# Editing an antibody against a bacterial BolA/IbaG protein

The surface this antibody covers has two neighboring parts. One is a helical stretch that mixes hydrophobic and polar side chains. The other is a histidine-bearing loop and the strands beside it. Both belong to a bacterial iron-sulfur metabolism protein of the BolA/IbaG family.

Target sequence: MIEDLQERIESAIPEAVVEVSGEGNRFEIRVVAQAFEGLSRVKRQQAVYAAIGDLISSGAVHAVTIRALTPAEAG

Starting antibody Fv: VH: QVQLVQSGAEVKKPGASVKVSCKASGYTFKFYKIHWVRQAPGQGLEWMGYIYPYNGATKYNEKFKGKATMTSDTSASTAYMELSSLRSDDTAVYYCARSDLETGAFDYWGQGTTVTVSS VL: DIVMTQSPSTLSASVGDRVTITCKASQSISKYLAWYQQKPGKAPKLLISDASNLQSGVPSRFSGSGSGTEFTLTISSLQPDDFATYFCQQTYTRSYTFGQGTKLEIK

Structure prediction before any mutation:
Amino acid sequence: MIEDLQERIESAIPEAVVEVSGEGNRFEIRVVAQAFEGLSRVKRQQAVYAAIGDLISSGAVHAVTIRALTPAEAG
Amino acid sequence: QVQLVQSGAEVKKPGASVKVSCKASGYTFKFYKIHWVRQAPGQGLEWMGYIYPYNGATKYNEKFKGKATMTSDTSASTAYMELSSLRSDDTAVYYCARSDLETGAFDYWGQGTTVTVSS
Amino acid sequence: DIVMTQSPSTLSASVGDRVTITCKASQSISKYLAWYQQKPGKAPKLLISDASNLQSGVPSRFSGSGSGTEFTLTISSLQPDDFATYFCQQTYTRSYTFGQGTKLEIK
């Protein structure tokens, strides 16, 4: 599951650096991508939701915490 | 602003069906689950199920399988719940609510739709 | 399904009192508990998520605590606007079970 989440997000968000942790059906996802520049926190989260939507709908992902940053914000 | 606006009160006879709507605005509809919650007169809150409009997937409380059918229309940003074969004990207020994907909490609620089933 | 049990069922209190409502889960739900306030004829309103995270716009006199199987909602100094029914809800599983409710009445 962790690898699947990472691959889906990397495929959907150009040049993203993705870290996924969690157990069962609850995950924490850290994504660093220049593509987030100028986007609100909510819009950044929705880009991730779009990448993993089928996993949310199946219940494989019940809850997810997303930390979405630009490279500048990540330092 | 996130807002959920439900259809108006319904009075039905036993054996009929009813379809309640929940129109969402102020956010991207398909990315958030819409739950339905029942509250019979003088009673507590009872979770009925949800729909995830992303692809229309549903999960029902077992108690309401065969009674409730949840659908959505993403182009209209609207969720629906149909109750079939109504009985007097289906008289209740029915709420729709959106859940937060981080916590699962229901952060926004519709105003409720009163369904009265009487002979 | 996870059973959520609230106590007390009814609580009588005066303005200015400190009140505590308890919610107990039949199995561990970690921190994944929400609290709602409901006034007669109105939809429930989310007060607290993840056991202790106060929602925006909710007065700071409300607080939540607990993890595992026991959780509390505390109102530090009761105001007239706080007389309502309060519900807990587990958000740990896809069953989203509510407690039975606690009616907070003016003494």

All structures and binding outcomes here come from computation, not measurement. Antibody residues carry H: for the heavy chain or L: for the light chain, and residues without a prefix are the target's. Numbering runs sequentially along each chain.

In the starting model, CDR-H1 and CDR-H2 lie along the helical stretch from Q46 to S57. CDR-H3 reaches the strand at V64, and the light chain meets R26 and H62. Each mutant is made from and compared with the reference, meaning the best design so far.

## H:K33F/L:Y96D

The first mutant puts phenylalanine in place of H:K33, a CDR-H1 lysine that only grazes I56 and H62. It also puts aspartate in place of L:Y96, whose ring rests on H62 from CDR-L3. Predicted affinity falls.

H:F33 packs against I56, but L:D96 has no lasting contact with the target. New hydrogen bonds from L:R94 to the target backbone do not make up the difference. Losing the ring beside H62 is a plausible cost, though either edit could be responsible.

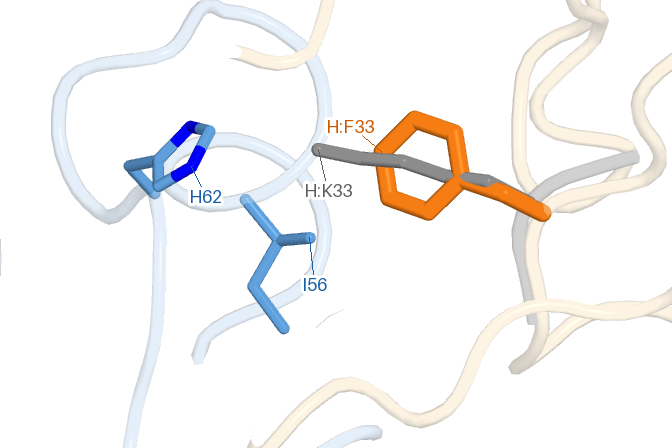
H:K33F beside I56 and H62, with the old side chain in gray, the new one in orange and target residues in blue. Here and below, any dashes link polar atoms that lie close in one sampled model; the discussion ignores those that don't recur across predictions.

## H:Y54R/H:N55S

Both edits lie in CDR-H2. H:Y54 lies against G53 and D54 and hydrogen-bonds to the backbone of A50, while H:N55 bonds to S57. With arginine and serine in their places, predicted affinity falls sharply.

The mutant cannot be placed reliably on the target, so there are no new contacts to read. A flexible arginine may be a poor substitute for a flat ring over a helix glycine, but the serine could matter too.

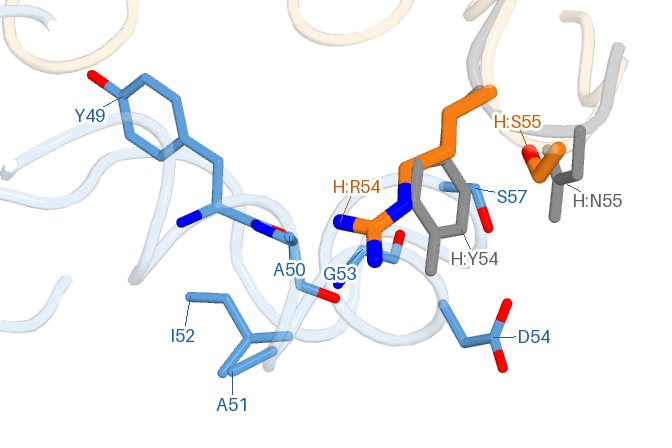
H:Y54R/H:N55S laid onto the reference's pose, near A50, G53, D54 and S57.

## H:F31L/L:R94Y

H:F31 in CDR-H1 sits against Q46, Y49 and A50, and L:R94 in CDR-L3 leans on G59 and H62. Changing them to leucine and tyrosine lowers predicted affinity.

Both new residues keep those neighbors, and L:Y94 adds hydrogen bonds to the loop's backbone. However, the antibody shifts on the target, and the backbone of L:T91 loses its bond to R26. A smaller side chain on the helix, a rigid ring on the loop, or both may disturb the fit.

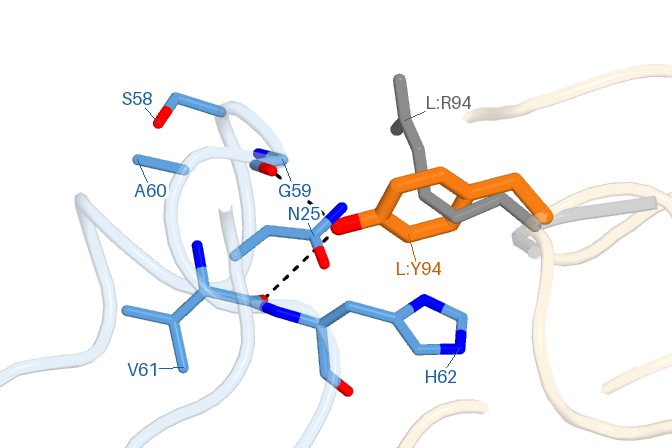
L:R94Y with N25 and the target segment from S58 to H62.

## H:K33Q

Here H:K33, with its faint contacts to I56 and H62, changes alone to glutamine. The result is a large fall in predicted affinity.

No trustworthy binding pose emerges, and the lysine's sparse contacts do not explain such a loss. Both mutants that remove it fare worse, which suggests that its charge or reach supports the site.

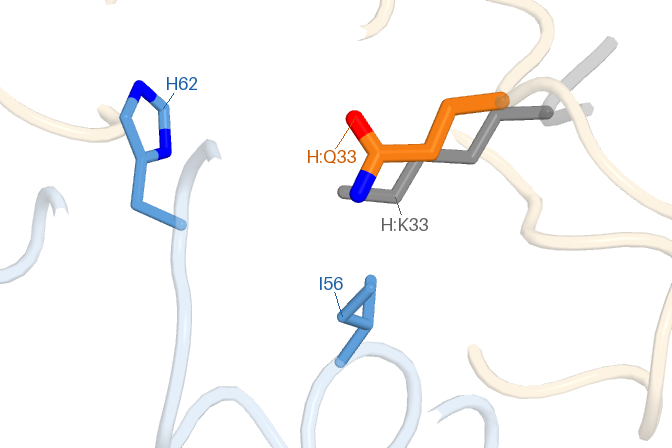
H:K33Q next to I56 and H62.

## L:Y32N

The ring of L:Y32 in CDR-L1 rests against R26, and this edit trades it for a small amide. Predicted affinity drops, so the starting design remains the reference.

L:N32 hydrogen-bonds to R26, while the backbone of L:T91 lets go of that arginine. Aromatic rings offer arginine a broad surface to lie on, which is probably worth more here than an exposed hydrogen bond.

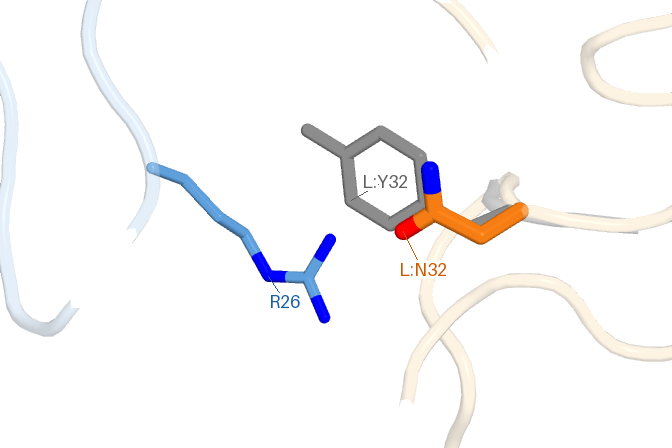
L:Y32N beside R26.

## H:G104V

H:G104 in CDR-H3 has no side chain and no persistent contact with the target. Valine raises predicted affinity greatly, and this mutant becomes the reference.

H:V104 packs against H62 and A63, where the loop runs into the strand. It likely fills space that glycine leaves empty, and may also stiffen CDR-H3. The gain comes even though H:Y54 loses contact with D54 and the backbone of L:Y92 loses its bond to R26.

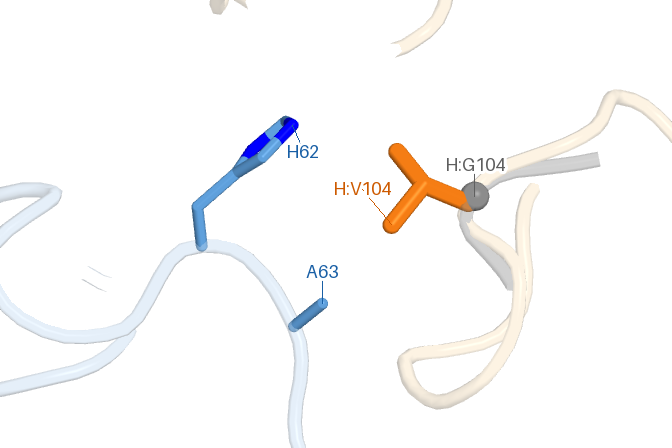
H:G104V with H62 and A63.

## L:Y92D/L:T93S

In CDR-L3, L:Y92 bonds to H62 through its backbone, and L:T93 just brushes the same residue. With aspartate and serine here, predicted affinity is about unchanged, and the edits are not kept.

Both contacts survive, and a few new ones elsewhere bring no clear benefit. A backbone hydrogen bond needs no particular side chain, which may explain the tolerance.

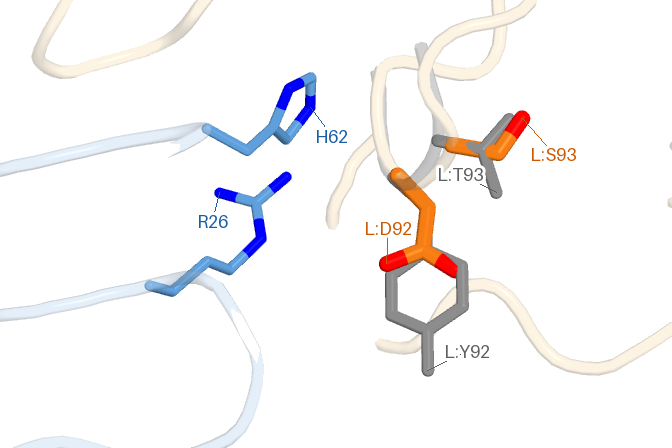
L:Y92D/L:T93S near R26 and H62.

## H:N55D

H:N55, the CDR-H2 partner of S57, becomes aspartate, which is similar in shape but negatively charged. Predicted affinity rises, and the edit joins H:G104V in the reference.

H:D55 keeps the hydrogen bond to S57, and H:Y32 settles against Y49. A carboxylate may accept the serine's hydrogen bond more strongly than an amide does, although the contacts alone cannot establish this.

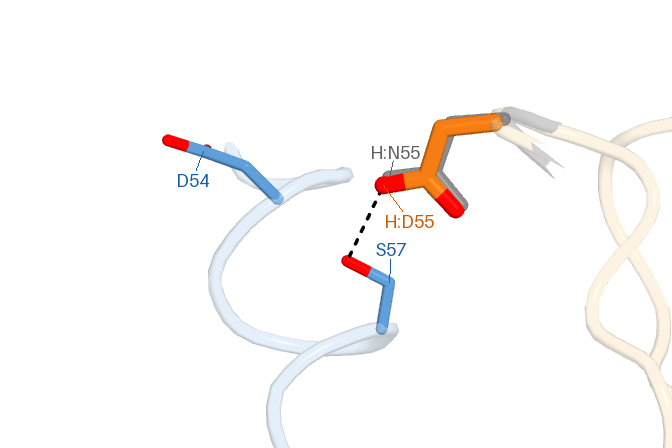
H:N55D beside D54 and S57.

## H:Y54F

H:Y54 covers G53 and hydrogen-bonds to the backbone of A50. Removing its hydroxyl leaves predicted affinity roughly level, and the reference keeps tyrosine.

H:F54 gives up the bond but packs against both A50 and G53. The ring therefore seems to be the useful part of this residue.

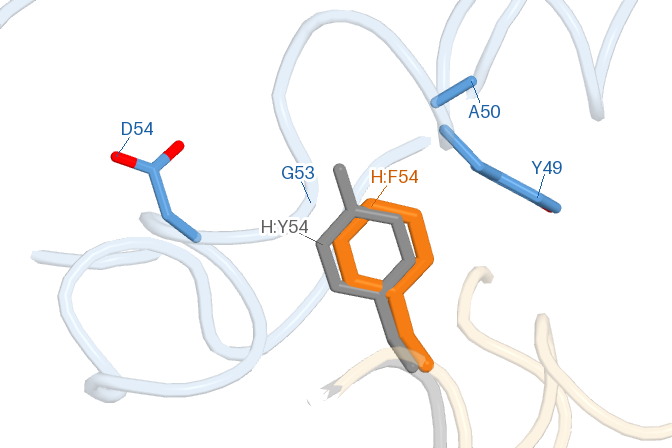
H:Y54F with Y49, A50, G53 and D54.

## L:T93S

This time L:T93, on the fringe of H62, becomes serine on its own. Predicted affinity hardly moves, and the reference stands.

Serine touches H62 just as lightly, so the threonine's methyl group appears to contribute little.

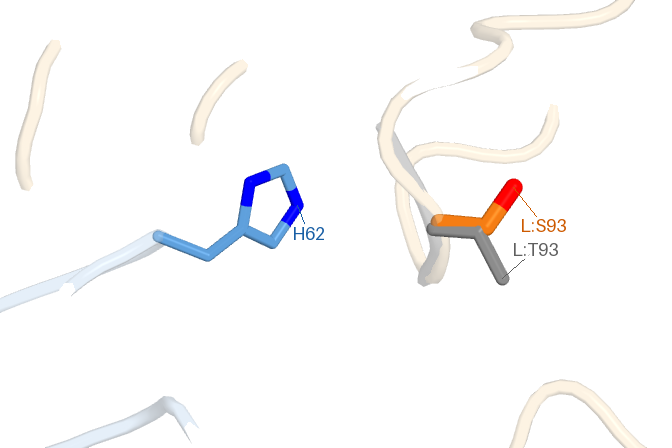
L:T93S near H62.

## H:V104Y

H:V104, seated against H62 and A63, is enlarged to tyrosine. Predicted affinity falls steeply, and valine stays.

H:Y104 still touches A63 and forms hydrogen bonds to Y49 and the backbone of V64, but it no longer packs on H62. Its neighbors rearrange too: H:L101 leaves I56, H:Y32 leaves Y49, and H:Y54 loses its bond to A50. The ring is probably too large for a space that suits valine, and gains its polar contacts at the expense of the surrounding fit.

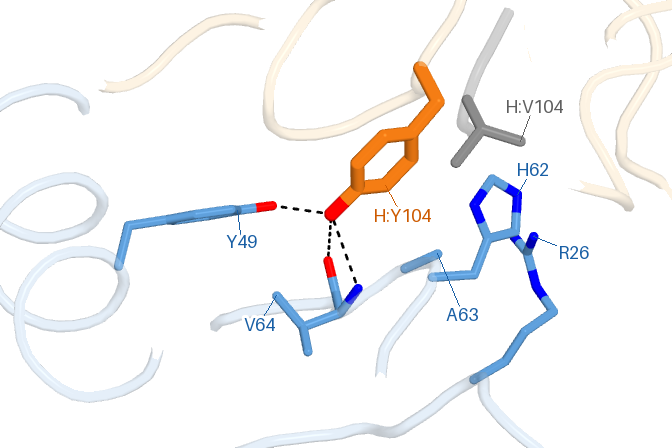
H:V104Y among R26, Y49, H62, A63 and V64.

## H:E102F

In the reference, H:E102 of CDR-H3 lies against T65. Replacing it with phenylalanine brings predicted affinity down.

The ring also lies against T65, while H:Y32 loses contact with Y49. The glutamate forms a salt bridge with R41 in the starting model, so its charge may be useful even though that bridge is not seen in the current reference.

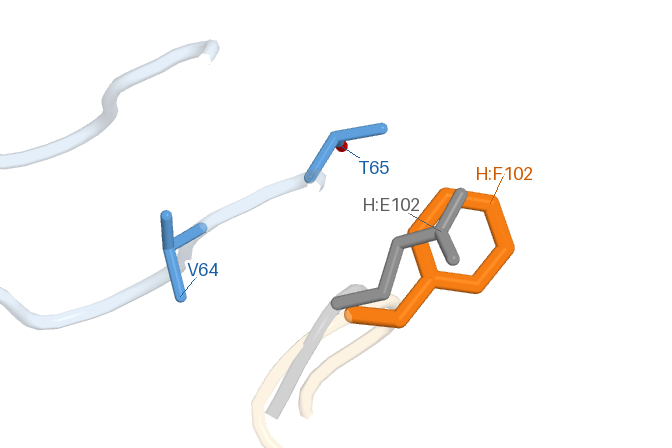
H:E102F beside V64 and T65.

## H:F31M/H:D55E

Methionine replaces the H:F31 ring that spans Q46, Y49 and A50, and glutamate lengthens H:D55, which bonds to S57. A large drop in predicted affinity follows.

H:M31 keeps Q46 and Y49 but loses A50. H:E55 still bonds to S57 and now also presses against D54. Thinner packing on the helix and repulsion between the two acids are both plausible causes, and this mutant cannot separate them.

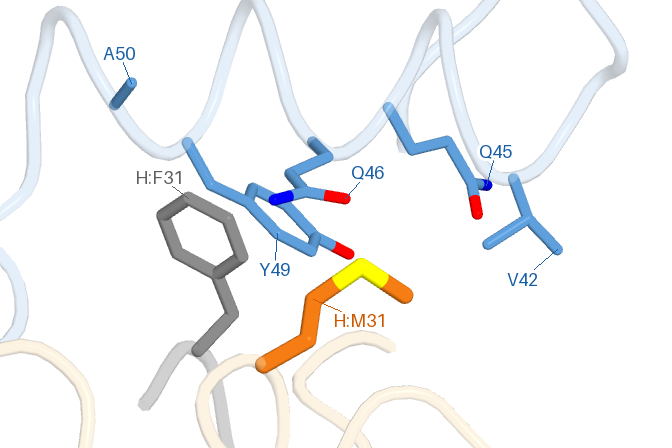
H:F31M with V42, Q45, Q46, Y49 and A50.

## H:A57G/L:R94N

H:A57 in CDR-H2 touches the target's S57, and L:R94 lies along G59 and H62. When they shrink to glycine and asparagine, predicted affinity rises. Both edits enter the reference.

L:N94 hydrogen-bonds to H62 and the backbone of G59 while staying packed against H62. H:G57 now scarcely reaches S57, and H:K33 packs against I56 and bonds to its backbone. A few contacts elsewhere lapse, including H:Y32 with Y49. The short amide may suit the loop, and glycine may let the heavy chain settle closer, but neither edit can be credited alone.

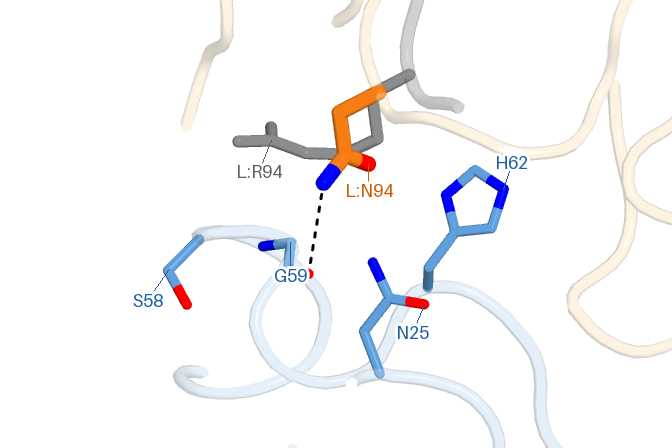
L:R94N near N25, S58, G59 and H62.

## H:G57N

H:G57, in only glancing contact with S57, becomes asparagine. Predicted affinity declines, so glycine is retained.

H:N57 hydrogen-bonds to both the side chain and the backbone of S57. Meanwhile H:Y50 loses its own bond to that backbone, H:Y52 comes off G53, and H:Y54 stops packing on A50. The added side chain seems to displace the CDR-H2 tyrosines from more useful positions.

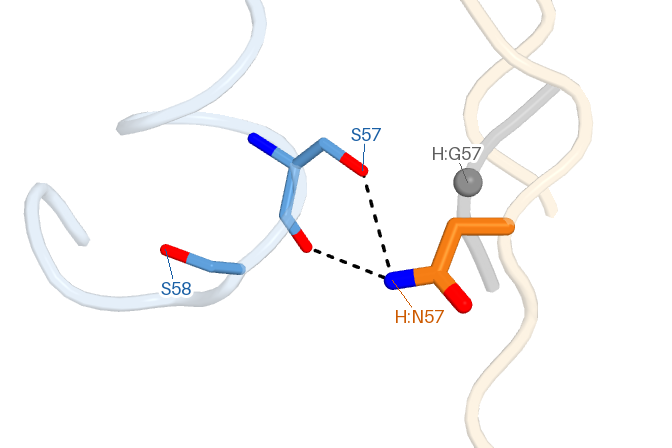
H:G57N beside S57 and S58.

## The design with H:N55D/H:A57G/H:G104V/L:R94N

The best design overall carries these four edits. Its predicted affinity is far above that of the start, and its interface is modelled with confidence.

Final sequence: VH: QVQLVQSGAEVKKPGASVKVSCKASGYTFKFYKIHWVRQAPGQGLEWMGYIYPYDGGTKYNEKFKGKATMTSDTSASTAYMELSSLRSDDTAVYYCARSDLETVAFDYWGQGTTVTVSS VL: DIVMTQSPSTLSASVGDRVTITCKASQSISKYLAWYQQKPGKAPKLLISDASNLQSGVPSRFSGSGSGTEFTLTISSLQPDDFATYFCQQTYTNSYTFGQGTKLEIK

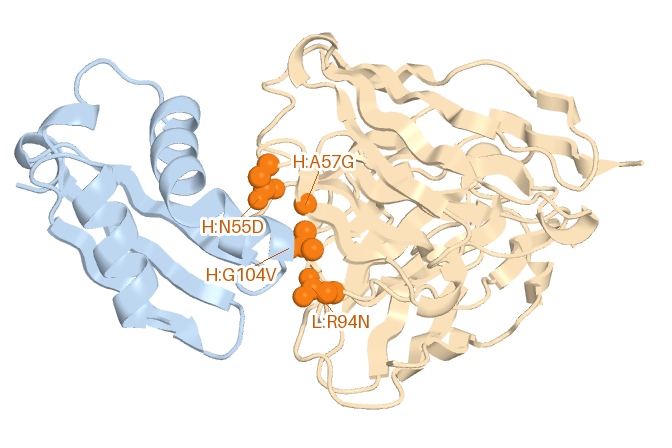
The whole final complex, with the target in pale blue, the antibody in pale orange and side chains that differ from the start as orange spheres.

## What this target wants from a binder

Along the helical stretch, the predictions favor aromatic cover: H:F31 over Q46, Y49 and A50, H:Y52 over G53, I56 and S57, and either tyrosine or phenylalanine at H:54. Around I56 and S57, they favor lysine at H:33, a short acid at H:55 and very little bulk at H:57, with H:Y50 bonding to the target backbone.

At the strand, the clearest predicted gain comes from a compact hydrophobic residue, H:V104, against H62 and A63. Nearby, H:L101 packs on Y49 and I56 and pairs its backbone with V64, and H:E102 offers an acid to R41. On the light chain, the favored design keeps the rings of L:Y32 on R26 and L:Y96 on H62. It also places a small amide at L:94, an edit tested only alongside H:A57G. L:92 and L:93 tolerate the substitutions tried.

The predictions argue against replacing H:K33, trading the contacting rings for smaller or more flexible side chains, and putting an aromatic residue at H:102 or H:104. They also caution against gaining hydrogen bonds at the cost of packing: L:Y32N, H:V104Y and H:G57N each form new bonds to the target, and each lowers predicted affinity.